The binder covers a patch of an endonuclease from Candidatus Uhrbacteria where hydrophobic strand residues lie between a loop, carrying a phenylalanine flanked by two acidic residues, and a helix bearing a lysine.

Target sequence: MITVYALLSEFDGTLYIGMCKDLDRRLSEHNSGRNRSTKHKRPFRVILTETHPDFIVGRIREKWLKSGEGRRYIKQHAGIV

Starting antibody Fv: VH: EVQLVESGAEVVKPGASVKMSCKASGYTFTDYFMHWIKQTPGQGLEWIGAILPAFDVKSYTQKFKVKATLTSDKSSSTAYMQLSSLTSEDSAVYFCARFRSLSRPRFAYWGQGTSVTVSS VL: DIVMTQSPASLTVSLGQRATISCRASKSLLIPPKNYLHWYQQRPGQPPKLLIYLASKLESGVPARFNGSGSGTDFTLNIHPVEEEDAATYYCQHSYELPLTFGSGTKLEIK

Co-folded model of the target and the binder:
């Protein structure tokens, strides 16, 4: 099982979209500054999670969420963790 | 052109509450944090906190977590700040402000300021 | 919280001379290659106005006589030549992390 997720930067309001097997650990990595691409946008909160059966399905969904349509979907359906 | 227009000056009694507004235009209101900044002669500029209307996400400086409450009305593109249990230390000018863009975290846009005077 | 220390608190400079304002942060503001330090000008009765961003970059519409420099924890704003309209209070501010904090301000007077 793969988790596809969206993080909201509490610093500037940008979205970070990714996928992982362990979301709690991945969120901790982002918020501790260990990810260079997100260090300057900390802290993050989870605003969307989706469970998918495998990496292939998860990757397709992740790519769509990064698109303009996907970002609009996140704004409409994200209410919370 | 981004514009932030704040509500008018307030004179209030100690212990009361006041709610001020910041009406935004010229951009997608829900996509950007609205920031609030306090200005006093003795303490200069202090960042109070910010609200992101799209997700109703708020953050505050610890000093202001109890004093200030940030809200927004998406339909009117208006952000609000309520200050509670007012004392003379709350007498200040309060600015709303926005970053230049999502990736450019510096205050390029400012309201004209709301003066609050707490008078007994 | 990152403490921003400005000096001097005020200065008086002759028209056409150089004004130098220092800002020191209690923690490095550098996430390479960027320094998340900004300078604002505030004239009486007006909101602050962005002058310099990322330590040294001039905001659009700001005269070239404003110059920002420094890195890490130590930053400088220079105004040369000083003009009458430069009489204002100047603030440094960091956007490195929350909470955002400002320097205490430097009041510039022209004689």
């Amino acid at each position: 099982m793969i988790t596809v997720y969206a993080l909201l930067s509490e610093f500037d309001g940008t979205l970070y979209i990714g996928m992982c097997k362990d979301l709690d650990r991945r969120l901790s990595e982002h918020n501790s500054g260990r990810n260079r691409s997100t260090k300057h946008k900390r802290p993050f909160r989870v605003i969307l999670t989706e469970t998918h059966p495998d990496f292939i399905v998860g990757r397709i969904r992740e790519k769509w969420l990064k698109s303009g349509e996907g970002r609009r979907y996140i704004k409409q359906h994200a209410g919370i963790v | 052109e981004v514009q932030l227009v704040e509500s008018g000056a307030e004179v209030v009694k100690p212990g009361a509450s006041v709610k001020m507004s910041c009406k935004a235009s010229g951009y997608t209101f829900t996509d950007y944090f609205m920031h609030w900044i306090k200005q006093t002669p003795g303490q200069g500029l202090e960042w109070i906190g910010a609200i992101l209307p799209a997700f109703d996400v708020k953050s505050y400086t610890q000093k202001f977590k109890v004093k200030a409450t940030l809200t927004s009305d998406k339909s009117s593109s208006t952000a609000y700040m309520q200050l509670s249990s007012l004392t003379s230390e709350d007498s200040a000018v309060y600015f709303c402000a926005r970053f230049r863009s999502l990736s450019r975290p510096r205050f390029a846009y400012w309201g004209q300021g709301t003066s609050v005077t707490v008078s007994s | 919280d990152i403490v921003m220390t400005q000096s001097p608190a005020s200065l008086t400079v002759s028209l056409g001379q150089r004004a130098t304002i220092s800002c020191r942060a209690s923690k490095s503001l550098l996430i390479p290659p960027k320094n998340y330090l900004h300078w604002y000008q505030q004239r009486p009765g007006q909101p602050p106005k962005l002058l310099i961003y990322l330590a040294s970059k001039l905001e659009s519409g700001v005269p070239a006589r404003f110059n920002g420099s420094g890195s890490g924890t130590d930053f400088t704003l220079n105004i040369h030549p000083v003009e009458e309209e430069d009489a204002a209070t100047y603030y440094c501010q960091h956007s490195y992390e929350l909470p955002l904090t400002f320097g205490s301000g430097t009041k510039l007077e022209i004689k």

HC and LC mark the binder's heavy and light chains, each numbered sequentially rather than by an antibody scheme. All structures and outcomes here are computed predictions, with no experiment behind them.

## HC P105R

After HC P105R, the binder likely binds much more loosely. The proline in CDR-H3 rests against target F11, whereas the arginine mutant cannot be placed reliably. A long, charged side chain probably fits poorly beside that ring. The starting design remains the current lead.

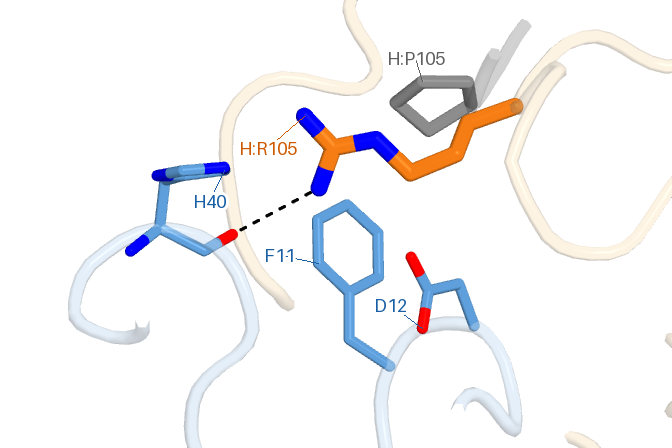
HC P105R near target F11, D12 and H40, with the old side chain gray, the new one orange and target residues blue. In every panel, a dashed line is a polar contact in that particular model; the text goes by what most predictions agree on, which may be fewer bonds.

## LC E97Y

If LC E97Y goes ahead, the current lead is expected to be the better binder by far. The CDR-L3 glutamate only grazes target F11, yet tyrosine leaves no dependable binding mode. So slight a contact does not explain the loss.

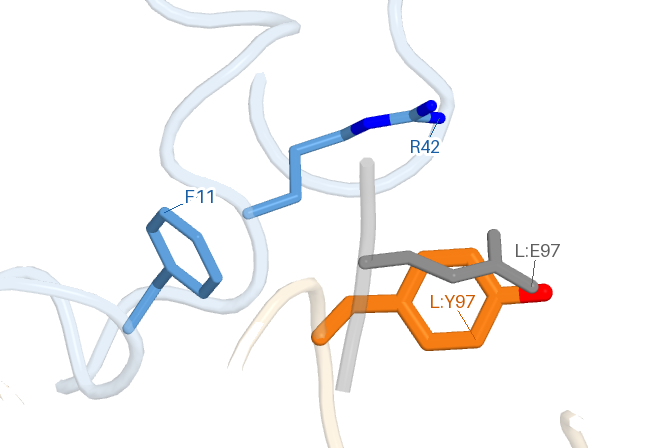
LC E97Y with target F11 and R42.

## HC F33V

When it comes to HC F33V, predicted binding gets much worse. This CDR-H1 phenylalanine lies along target E10, F11, D12 and G13, and the valine mutant has no convincing fit. A short, beta-branched side chain may not reach that loop.

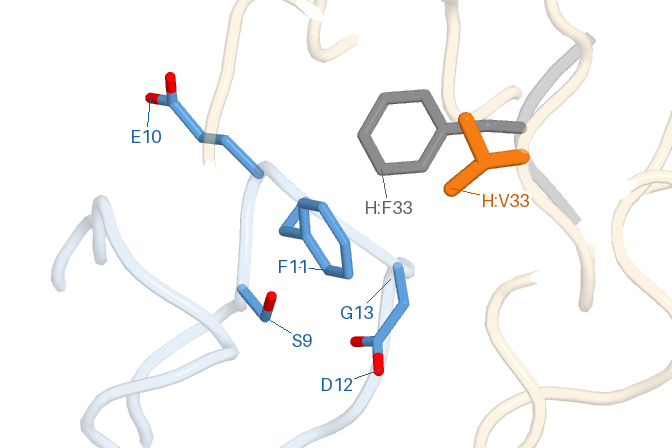
HC F33V beside the target stretch from S9 to G13.

## HC L102K

Our model suggests that HC L102K enhances recognition of the target. Leucine in CDR-H3 meets only target T14, while lysine extends along D12 and G13 too. Its positive charge may suit the acidic D12, although no salt bridge is seen. This mutant becomes the current lead.

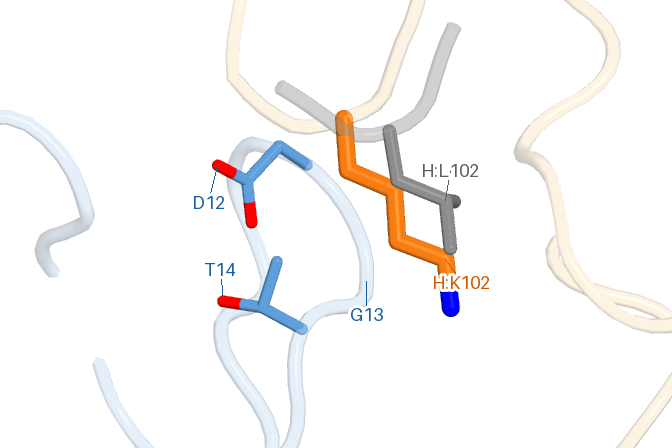
HC L102K with target D12, G13 and T14.

## HC K102Y

The HC K102Y substitution sharply reduces predicted affinity. Lysine's contacts with target D12, G13 and T14 give way to an uncertain placement. Since uncharged leucine still docks, the bulky, rigid ring is a likelier cause than lost charge alone.

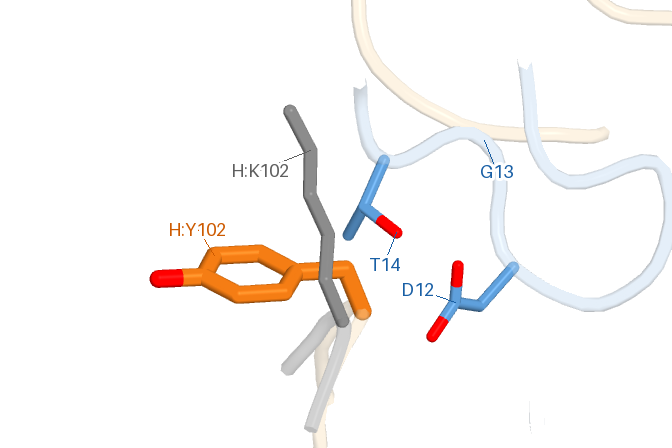
HC K102Y beside target D12, G13 and T14.

## HC K102H/LC S95Y

After HC K102H/LC S95Y, the binder likely binds far more loosely. Rings replace both the lysine along target D12 to T14 and a CDR-L3 serine that just brushes target F11, and no reliable complex emerges. Either could crowd the loop, but their effects cannot be separated.

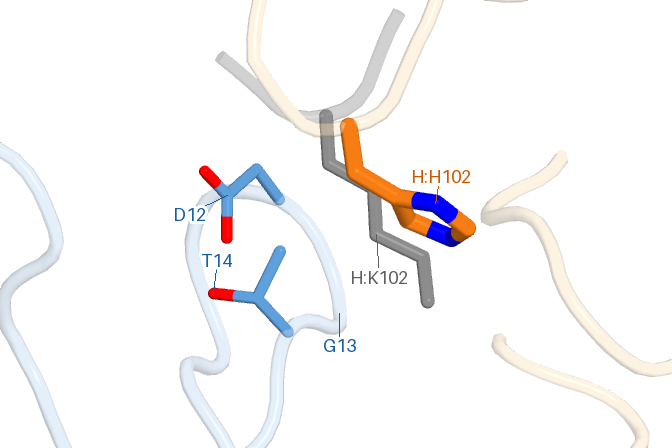
The HC K102H edit with target D12, G13 and T14.

## HC F33Y/HC P105V

If HC F33Y/HC P105V goes ahead, the current lead is predicted to remain much the stronger binder. Both original residues touch target F11, and the mutant's placement is unresolved. The added hydroxyl, the branched valine or both may disturb the fit around that loop.

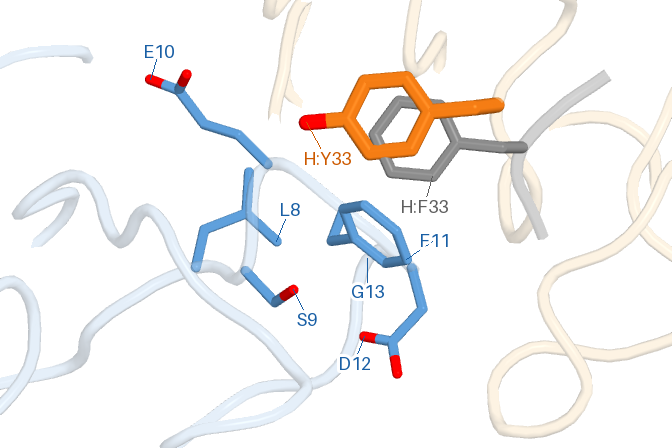
The HC F33Y edit along target L8 to G13.

## HC K102L/LC P32E

With HC K102L/LC P32E, predicted binding stays about where it was. Leucine keeps target T14 but gives up D12 and G13. In CDR-L1, proline skims target R36, while glutamate finds no lasting partner. The contacts do not explain why undoing the earlier gain costs so little. The current lead keeps HC K102 and LC P32.

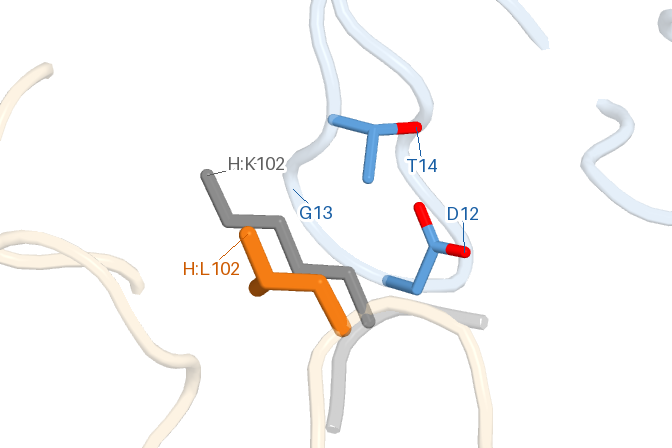
The HC K102L edit with target D12, G13 and T14.

## HC V57Y/HC K102N

Our model suggests that HC V57Y/HC K102N severely hinders recognition. The CDR-H2 valine sits against target L8 and R45, and the lysine follows target D12 to T14, but the mutant cannot be docked with confidence. Tyrosine may be too large or asparagine too short, and neither is tested alone.

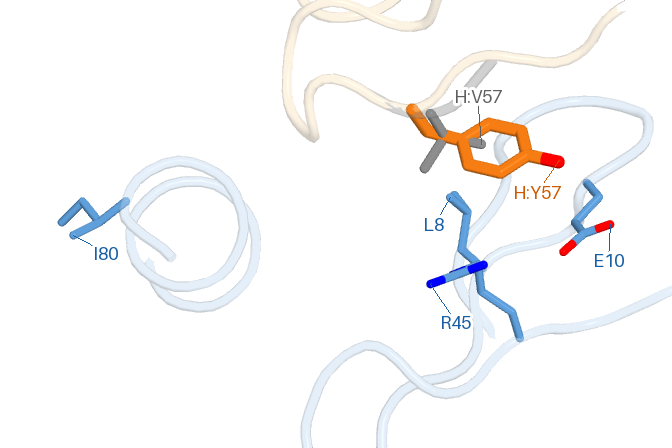
The HC V57Y edit among target L8, E10, R45 and I80.

## HC A54P/LC I31V

The HC A54P/LC I31V pair reduces predicted affinity. Proline in CDR-H2 settles against target K75, which alanine hardly reaches. However, the shorter valine in CDR-L1 almost lets go of target H40, and HC K102 loses target T14. Those losses may outweigh the new contact, or proline may strain its own loop.

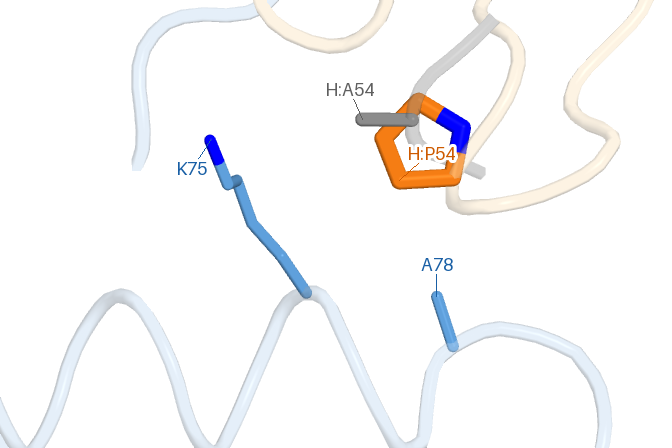
The HC A54P edit with target K75 and A78.

## HC P105A

After HC P105A, the binder likely binds as before. Alanine preserves the contact with target F11, although HC F55 slips off target L15. Given the arginine result, a compact nonpolar side chain seems to matter more than the proline ring itself. The current lead retains proline.

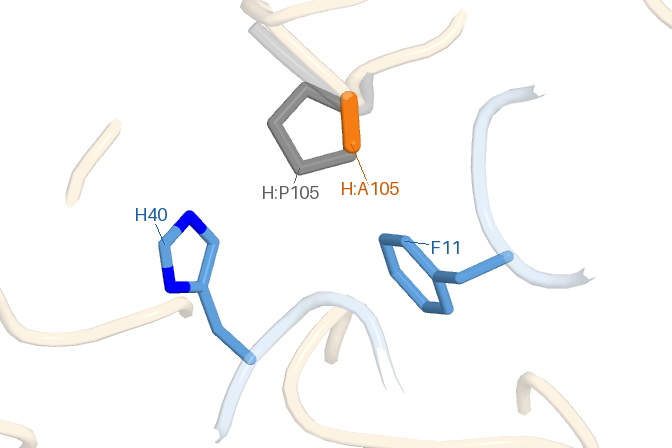
HC P105A near target F11 and H40.

## HC F33L/HC L52F

If HC F33L/HC L52F goes ahead, the current lead is predicted to be outperformed by a wide margin. HC L33 keeps target D12 and G13 while releasing E10 and F11. In CDR-H2, HC F52 holds target L8, as leucine did, and also reaches G13.

Nearby, HC V57 and HC S59 pick up target E10, and HC K58 gains a backbone hydrogen bond to target R45, while HC F55 loses target L15. Moving the aromatic bulk from CDR-H1 to CDR-H2 may seat the latter better, with leucine still long enough to reach the target loop. Neither edit can take the credit alone, and both enter the current lead.

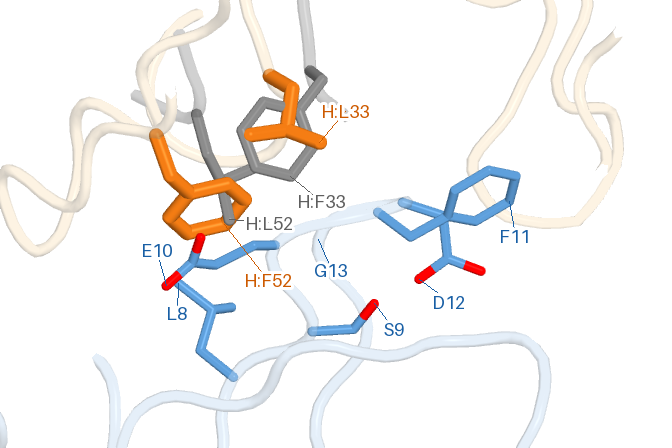
HC F33L/HC L52F along target L8 to G13.

## HC F55K

When it comes to HC F55K, modelled binding gets far worse. Phenylalanine nestles among target L8, I47, I74, K75 and A78. Lysine keeps I47 and K75 and forms hydrogen bonds to the target backbone at I74 and H77, but loses the remaining packing. HC V57 and HC S59 also leave target E10, and LC Y96 leaves target H40. The new hydrogen bonds apparently cannot make up for removing a ring from this largely hydrophobic patch.

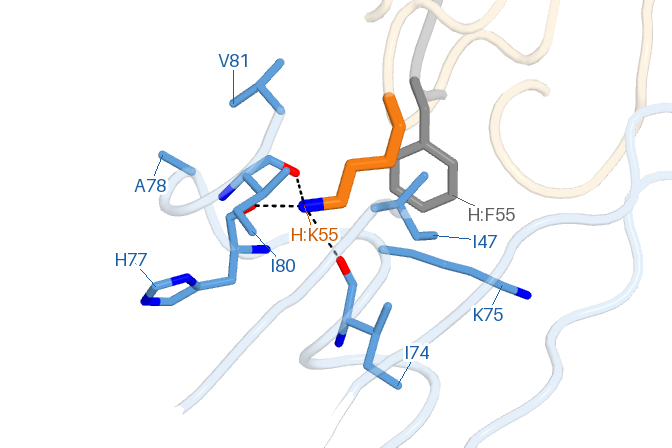
HC F55K among target I47, I74, K75, H77 and A78.

## HC A54L

Our model suggests that HC A54L enhances recognition of the target. Alanine has no persistent contact in the current lead, whereas leucine lies against target K75, probably covering the hydrocarbon part of that lysine. Proline also reaches K75, but it restricts the backbone and is tried only alongside another edit. HC L54 joins the current lead.

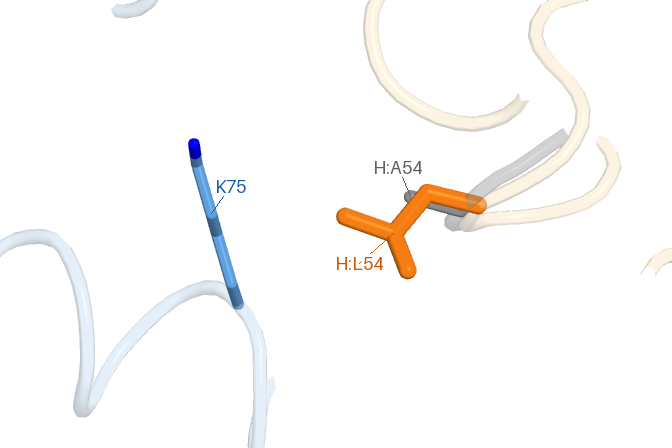
HC A54L beside target K75.

## HC F99Y

The HC F99Y substitution is roughly neutral for predicted affinity. Phenylalanine in CDR-H3 makes only glancing contact with target F11, while tyrosine forms a hydrogen bond to that residue's backbone and leans on target D12. The cost of stripping water from the hydroxyl may cancel the gain. The edit is not kept.

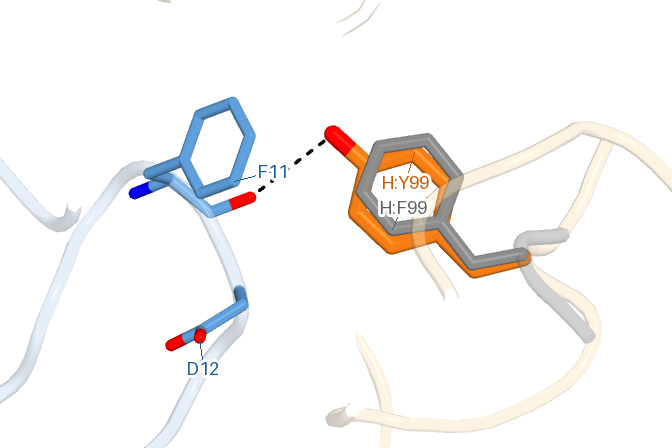
HC F99Y with target F11 and D12.

## LC P32E

After LC P32E alone, the binder likely binds much as before. Neither proline nor glutamate holds a stable target contact in this background, which probably explains the tolerance. The current lead is unchanged.

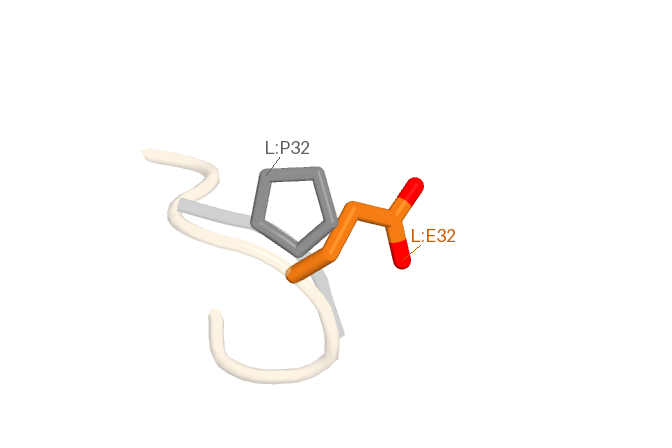
LC P32E, with no target residue close enough to draw.

## What this target wants

The best design overall is HC F33L/HC L52F/HC A54L/HC L102K, with the light chain unchanged. It is predicted to bind far better than the start, and its interface is modelled with confidence.

Final sequence: VH: EVQLVESGAEVVKPGASVKMSCKASGYTFTDYLMHWIKQTPGQGLEWIGAIFPLFDVKSYTQKFKVKATLTSDKSSSTAYMQLSSLTSEDSAVYFCARFRSKSRPRFAYWGQGTSVTVSS VL: DIVMTQSPASLTVSLGQRATISCRASKSLLIPPKNYLHWYQQRPGQPPKLLIYLASKLESGVPARFNGSGSGTDFTLNIHPVEEEDAATYYCQHSYELPLTFGSGTKLEIK

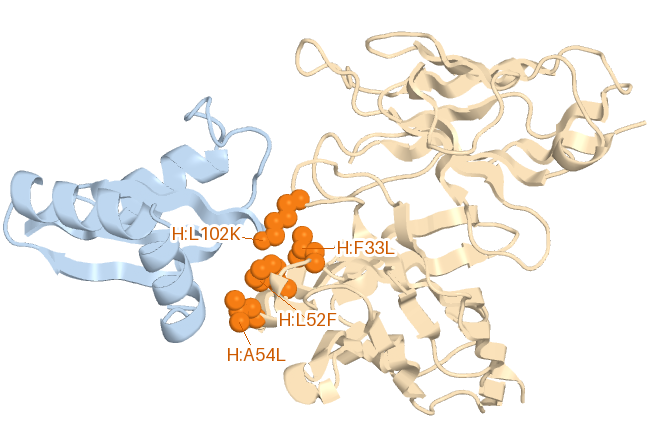
The final complex, with the target pale blue, the binder pale orange and the side chains changed from the start as orange spheres.

The predictions favor a hydrophobic CDR-H2 over the target's strands and helix. That means an aromatic HC F55 against target L8, I47, K75 and A78, and HC F52, introduced together with HC L33, across target L8 and G13. Target K75 takes both a nonpolar neighbor, HC L54, and a salt bridge from HC D31. HC V57, HC K58 and HC S59 together secure target E10 and R45.

Around target F11, the models favor compact proline or alanine at HC 105, alongside LC L98. Target H40 is covered by LC I31 and LC Y96. A flexible side chain suits HC 102, where lysine ends up hydrogen bonded to the backbone of target G13, though its advantage over leucine appears in one comparison and not the other.

The predictions argue against lysine at HC 55, arginine at HC 105, valine at HC 33, and tyrosine at HC 102 or LC 97. Added hydrogen bonds bring no predicted gain at HC 55 or HC 99, so preserve the nonpolar packing before pursuing them.